The binder covers a mixed patch on a NUDIX hydrolase from Chloroflexota, where exposed hydrophobic side chains sit beside charged ones. It is a nanobody, and it reaches this surface with its three CDR loops and part of its framework.

Target: MTDLQSQFPHLFNTTYREPIQMQFELWQTPPQDRLISNVNLVPYIGDKWLIIQVDNIFWELPGGTREPDEPFPETLKRELLEEAGVQLKSITPLGAWHCHSNAPQPYRPHLPHPDFYRYVSYGEVEIVGQPLNPSDAEQVTLVELVTLEEAIRRYKSIGRDDFAELYALTALIRDQKAQSS

Starting nanobody: EVQLVESGGGLVQAGDSLRLSCTASGRLFDSNLVAWFRQAPGKEREFVSVINWGTDYTDYADSVRGRFSISADSAKNTVYLQMNSLKPEDTAVYYCAVYEVDPFRSFDPDKREAHWGQGTQVTVSS

Computed backbone of the complex, before any changes:
């Protein structure tokens, strides 16, 4: 437990992003749907990891914000198809950032407040198309399957050591579960 | 609020070099990314190059890789784009942009705002 936290400090250390405090936690099951604001996936195909680039610059964690009246599994399905052109083949809970906001209101009216979760799963995906790239959204410029080491390097290159560690942690946990199942 | 000023554009011949500058009037953070984009007449704006302000990470569009070089001088609060072996196809207005991905400046990581300069014209004649 503390070994993982010391190995992945950029992921597990409490951060404050005004007005929000965030801390990553491991979860064996999803948080309650009503408390989830965002849902993301660490996607893989075999021994390769899928990463997306937005606007030619940003290596991003696939997923996004819930829409009004949208259960989180539907958010994840929608975002994966839109951003990466993929469908889930498997899904396993990994963790969530537990967030607490000091703001008077959520940044969108339907989101949970003041406590909420940015929930992360991992899973195998299947490529079924290209990113949709609607004109009124951020543009996904690359969808690539890469080695774990390359994913780590790409996230670190843009200052997202937290996402680099998330991929590394996911690989560790997935491999441990495969060995002990 | 950060203000960005591009300079160094002009009219040059194919094969020439130019160096563009992007100077920020406000504080930049180690977590900022500074990028160059360009827009030719009748075309969509396209990515040219990016540098991580806090590290030496750089990247380039394929169309300019090997010809253009991006660098930063933190003492002068300036990012440079060295453009060598210029081609007529490089003719465009060049824009500098700063992305604030610092968690202390924005909560919503799904909404990135960039601060844009006014642009500087580069014209490469054949």

Numbering runs sequentially along each chain, with no antibody scheme. At the start, the nanobody's L33, F37, F47, V50 and Y99 gather around the target's I57 and F58, while CDR2 meets the target's S157. CDR3 stretches across the target's Y16, I20 and Y107 and forms salt bridges with its E60 and E138.

Every structure and binding effect here comes from a prediction model, and none is measured. Each step makes swaps in the current lead and is compared with it.

## Step 1: F104W, R112H

We try F104W with R112H, and predicted binding rises. In CDR3, the larger ring at 104 leaves the target's Y16 for M22, C99 and R118. H112 gives up arginine's two salt bridges but still lies against the target's F58 and hydrogen-bonds to E60. Either swap could supply the gain, and both enter the current lead.

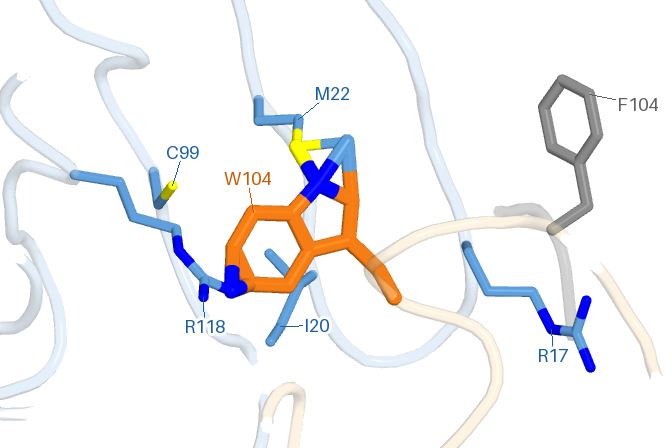
F104W near the target's M22, C99 and R118, with the old side chain gray, the new one orange and target residues blue. These views use one predicted model apiece and draw its polar contacts as dashes; only those that persist from model to model count as bonds in the text.

## Step 2: L33V, Y99L

A quick pass on L33V and Y99L suggests much weaker predicted binding, with no reliable pose. Nanobody L33 in CDR1 and Y99 in CDR3 normally cover the target's I57, F58 and I158 between them. Both replacements are smaller, so they may underfill this hydrophobic contact. The lead stands.

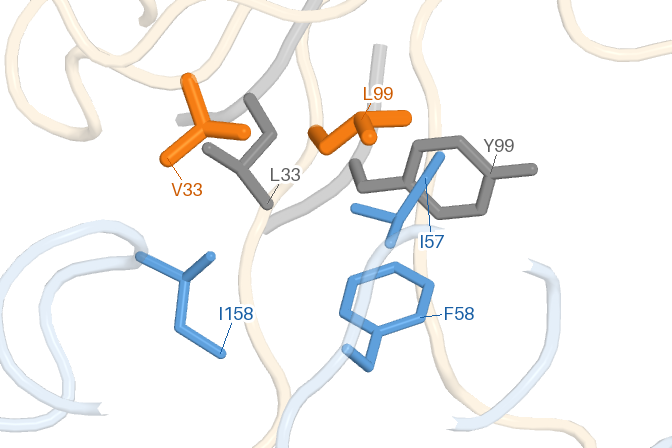
L33V and Y99L beside the target's I57, F58 and I158.

## Step 3: T55Q, D110L

Next come T55Q and D110L, and modelled binding worsens sharply. T55 in CDR2 only grazes the target, but D110 in CDR3 hydrogen-bonds to the target's T65 and pairs with its R108. Neither replacement holds a steady contact. Losing the aspartate's polar links is a plausible cause, and both swaps are dropped.

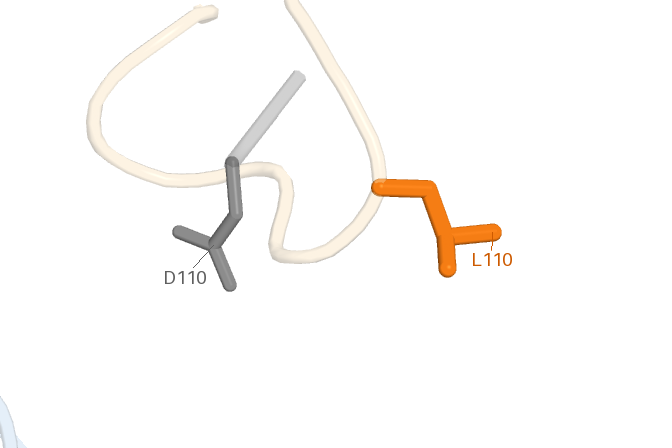
D110L, with no target residue near enough to draw.

## Step 4: Y99Q, P103Q

If Y99Q and P103Q are made, binding is expected to be far poorer, and the model cannot place the nanobody with confidence. Glutamine removes the ring that rests on the target's I57 and F58, while the proline it replaces at 103 makes only glancing contact. As in step 2, suspicion falls on losing Y99. Neither swap stays.

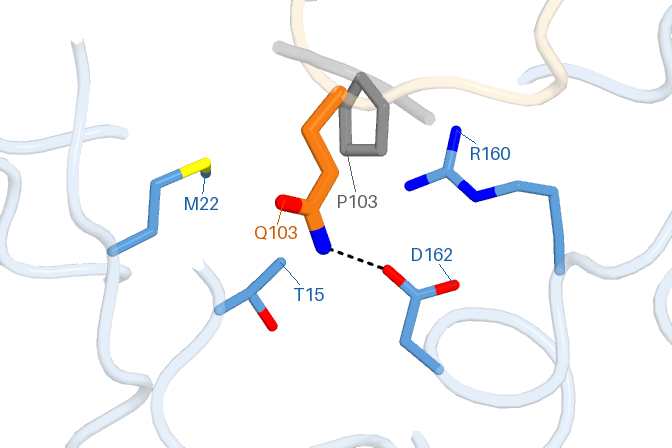
P103Q near the target's T15, M22, R160 and D162.

## Step 5: Y57S, W104Y

Basically, Y57S with W104Y pushes predicted binding steeply downward. Serine in CDR2 still meets the target's S157 but no longer reaches I158. Tyrosine at 104 keeps the target's M22 and trades C99 and R118 for R17. Both sites lose side-chain bulk, which may explain the fall, and the lead is unchanged.

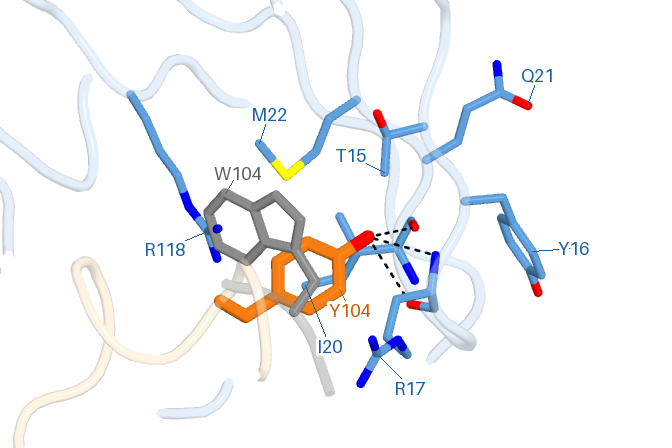
W104Y among the target's R17, I20, M22 and R118.

## Step 6: L33F, W104Q

Per the model, L33F with W104Q probably impairs recognition. F33 adds a contact with the target's I57, but Q104 abandons M22, C99 and R118. The nanobody shifts, and its N52 loses a hydrogen bond to the backbone of target S157. The extra bulk at 33 may disturb the fit. Both swaps are set aside.

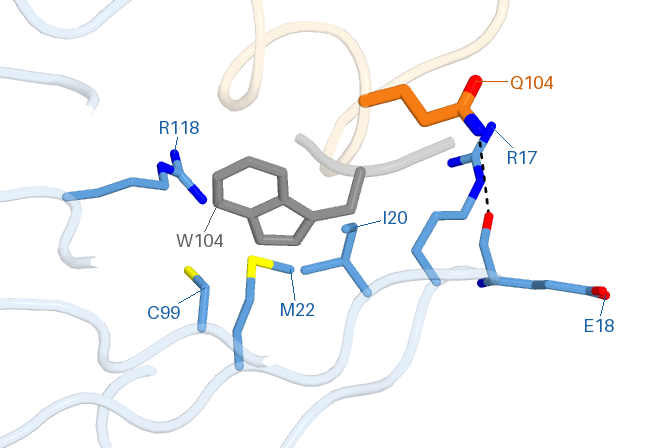
W104Q near the target's R17, E18 and M22.

## Step 7: A35H, Y57W

Trying A35H with Y57W sends predicted binding far down and leaves no dependable pose. A35 in CDR1 just brushes the target's I57, so histidine may not have room. The tryptophan could also upset the contact that nanobody Y57 makes with the target's S157 and I158. We keep the lead.

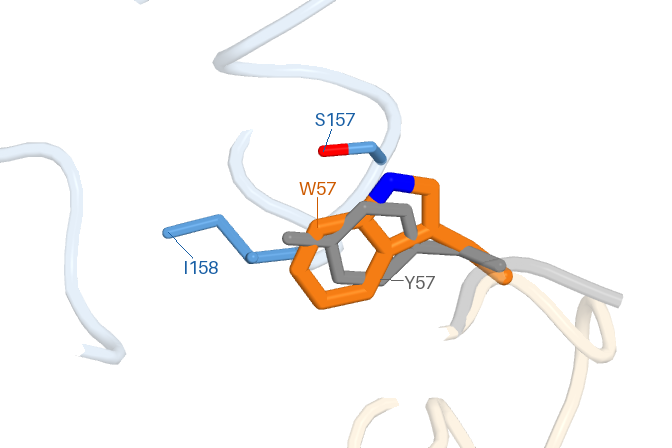
Y57W overlaid on the earlier pose, beside the target's S157 and I158.

## Step 8: Y57S, W104Y, R105W

A quick look at Y57S, W104Y and R105W points to a large predicted loss. This is step 5 plus a CDR3 tryptophan that hardly reaches the target's E60. Y104 now hydrogen-bonds to the target backbone at R17 and I20, but the pose moves and nanobody N52 loses its bond to target S157. The added ring brings no rescue, and nothing is kept.

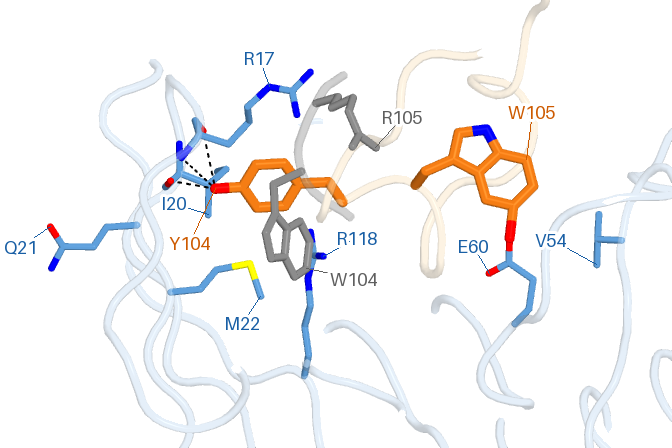
W104Y and R105W with the target's R17, I20, M22 and E60.

## Step 9: F107L, P109G, D110K

Here the swaps are F107L, P109G and D110K, and computed binding worsens. L107 finds backbone hydrogen bonds with the target's N38 and Y107 in a shifted pose. But glycine loses proline's packing against target Y107, and lysine reverses the charge that paired with target R108. Those losses may outweigh the new bonds, so the lead stays.

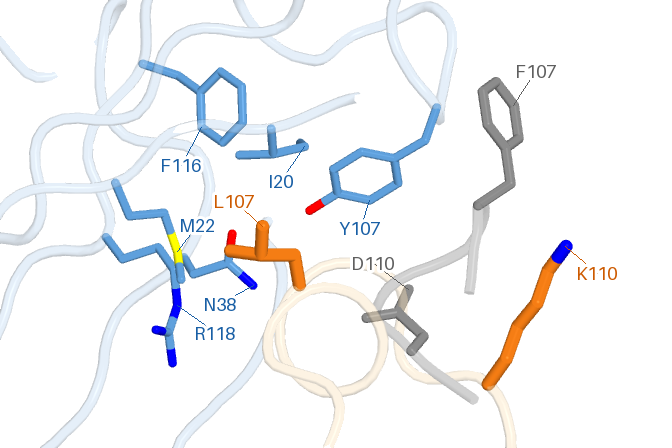
F107L and D110K, with the target's N38, Y107 and R118.

## Step 10: T55R, W104F

With T55R and W104F, binding is predicted to be better. Where threonine only skims the target's S157, the long, positive arginine lies along it, hydrogen-bonds to the K156 backbone and forms a salt bridge with D161. The restored F104 settles against the target's M22, W97, R118 and F163. Both could contribute, and both join the current lead.

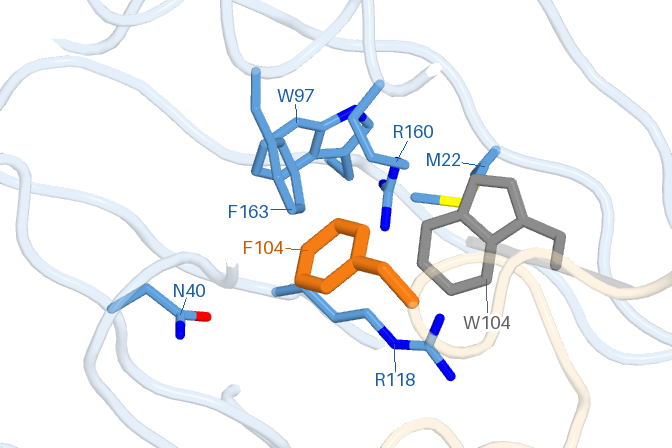
W104F among the target's M22, W97, R118 and F163.

## Step 11: F107L, D108L

F107L with D108L moves predicted binding essentially nowhere. L107 keeps the target's I20 and adds C99 but loses the rest of the ring's contacts, while L108 leans on target Y107 as aspartate does. Nanobody F104 picks up the target's T15, Y16 and R17 as the pose shifts, perhaps compensating. The lead is retained.

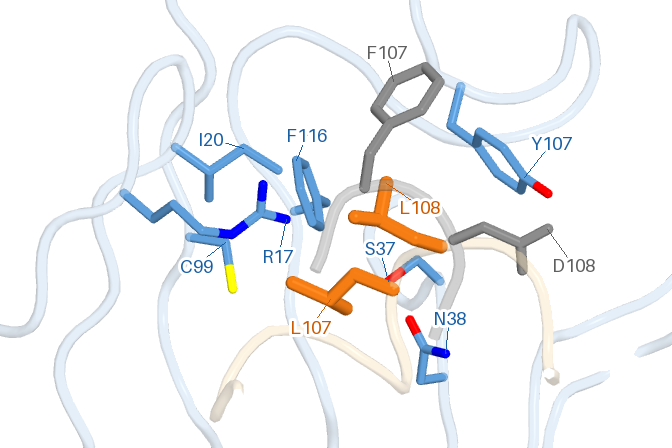
F107L and D108L near the target's I20, C99 and Y107.

## Step 12: R55Y, V101Y, D108M

According to the model, R55Y, V101Y and D108M probably impair recognition severely. Y55 can hydrogen-bond to the target's D161 but has no charge for a salt bridge. Y101 reaches the target's G159, M108 slips away from its Y107, and the pose moves. The missing charge is one possible cause. None is adopted.

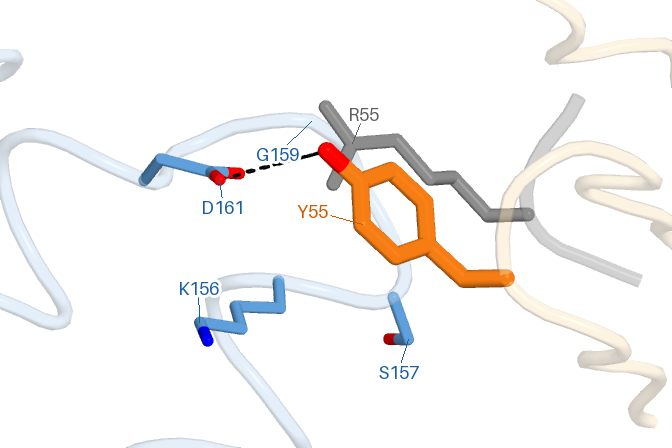
R55Y beside the target's K156, S157 and D161.

## Step 13: Y57W, P103E

We try Y57W with P103E, and modelled binding holds steady. Tryptophan covers the target's S157 and I158 as tyrosine does, and glutamate barely engages its R17 and R160. This tolerance hints that A35H is the problem in step 7, though the background differs. The lead does not change.

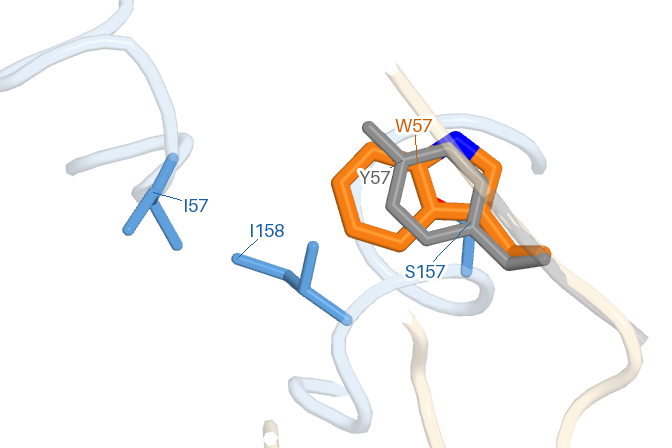
Y57W beside the target's I57, S157 and I158.

## Step 14: Y57F, F104Y, H112Q

A pass on Y57F, F104Y and H112Q seems to hurt predicted binding. F57 loses the target's I158, Y104 gives up W97, R118 and F163, and Q112 keeps F58 and E138 but loses E60. These modest-looking swaps each shed contacts, so the blame may be shared. All are discarded.

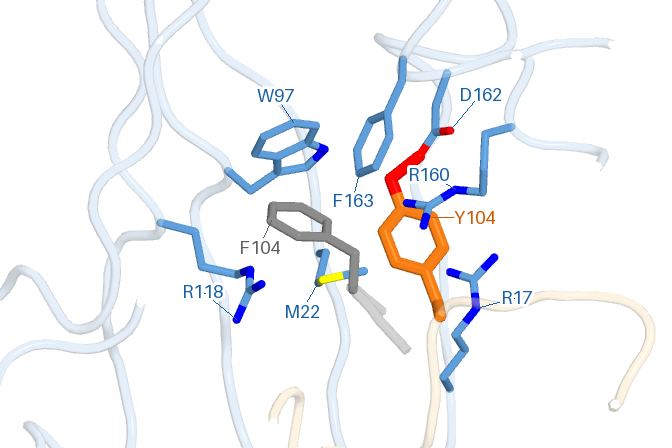
F104Y with the target's R17, M22, W97 and F163.

## Step 15: V50M, H112V

This time it is V50M and H112V, and predicted binding worsens greatly. M50 in CDR2 still touches the target's I57, but V112 loses histidine's hold on F58, E60 and E138, and the pose shifts. Valine cannot hydrogen-bond to those glutamates, making it the likelier cause. The lead holds.

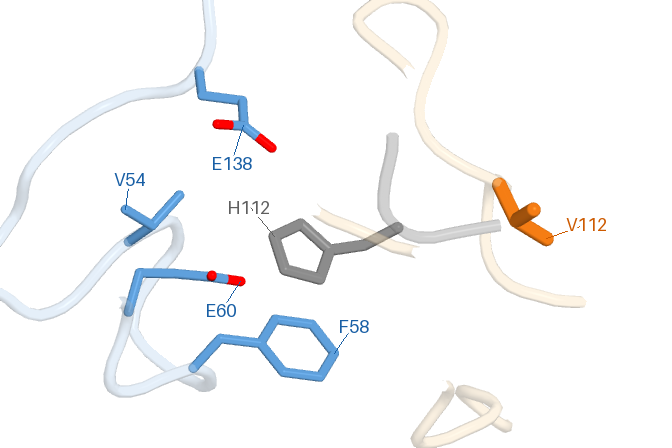
H112V near the target's F58, E60 and E138.

## Step 16: F104S, K111E

If F104S and K111E are made, binding is expected to be comparable. Serine gives up the ring's whole pocket and only skims the target's Y16 and R17, while position 111 stays marginal to target E138. The contacts do not explain this tolerance, but a ring at 104 appears dispensable here. Neither swap is carried forward.

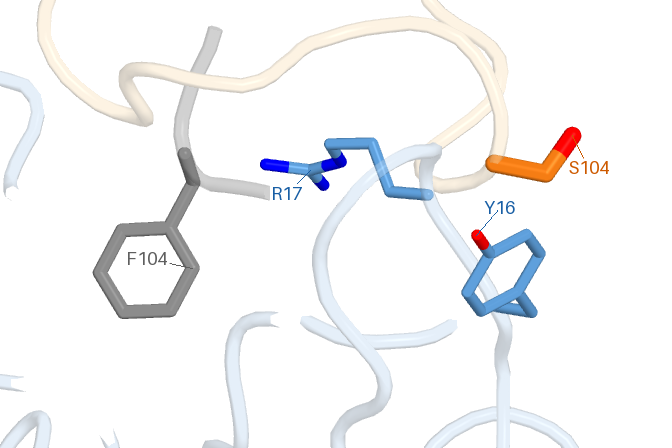
F104S near the target's Y16 and R17.

## Step 17: R55K, F104K, D110S

Together, R55K, F104K and D110S push computed binding far downward. Despite its charge, lysine at 55 holds none of arginine's contacts. S110 loses the bond to target T65 and the salt bridge with R108, and K104 leaves the pocket. Since step 16 tolerates leaving that pocket, 55 and 110 look more suspect. The lead remains.

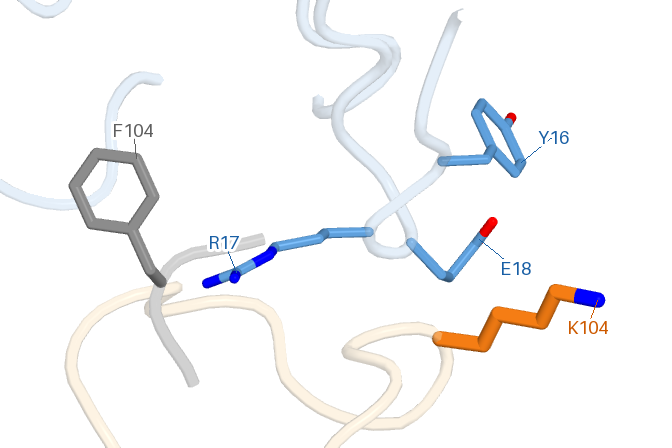
F104K near the target's Y16, R17 and E18.

## Step 18: P103G, R105S, D108L

Per the model, P103G, R105S and D108L probably enhance recognition. Positions 103 and 105 touch the target only lightly before and after, while L108 adds the target's hydrophobic I20 to its contact with Y107. The pose shifts, bringing nanobody F104 onto the target's T15, Y16 and R17. Glycine may free the loop to settle, though no swap can take sole credit. All three are kept.

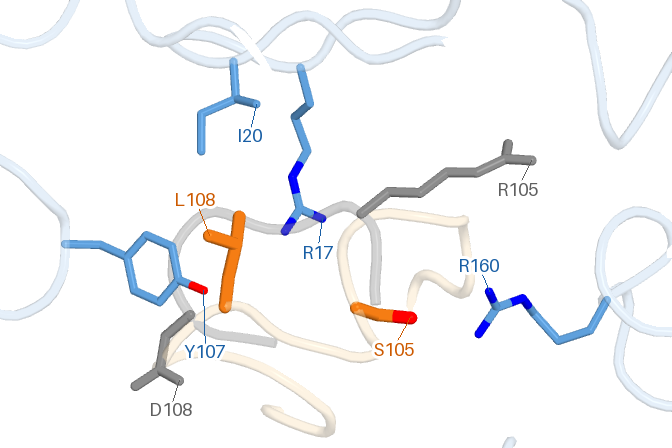
R105S and D108L with the target's R17, I20, Y107 and R160.

## What this target wants

The best design overall comes from step 18 and carries T55R, P103G, R105S, D108L and R112H. Its modelled interface is confident, and its predicted binding is far better than the start's.

Final nanobody: EVQLVESGGGLVQAGDSLRLSCTASGRLFDSNLVAWFRQAPGKEREFVSVINWGRDYTDYADSVRGRFSISADSAKNTVYLQMNSLKPEDTAVYYCAVYEVDGFSSFLPDKHEAHWGQGTQVTVSS

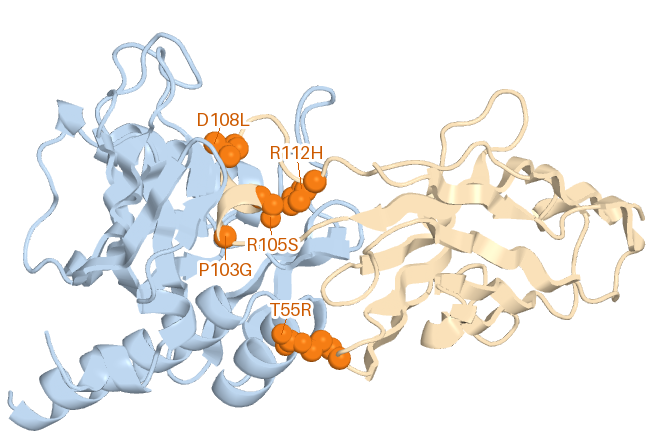
The final complex, with the target pale blue, the nanobody pale orange and the changed side chains as orange spheres.

The predictions favor a hydrophobic cradle of nanobody L33, F37, F47 and Y99 around the target's I57 and F58. In CDR2, they favor arginine at 55 to reach the target's D161, and tyrosine or tryptophan at 57 over its S157 and I158.

In CDR3, they favor histidine at 112 for the target's E60 and E138, and aspartate at 110, which ends up paired with target R17. Nonpolar side chains at 107 to 109 suit the surface around the target's I20 and Y107, and small residues work at 103 and 105. Phenylalanine at 104 packs broadly but appears replaceable.

Because swaps come in groups, the cautions are inferences. The predictions argue against shrinking 33 and 99, crowding 35, replacing R55 or D110, or putting a side chain at 112 that cannot hydrogen-bond.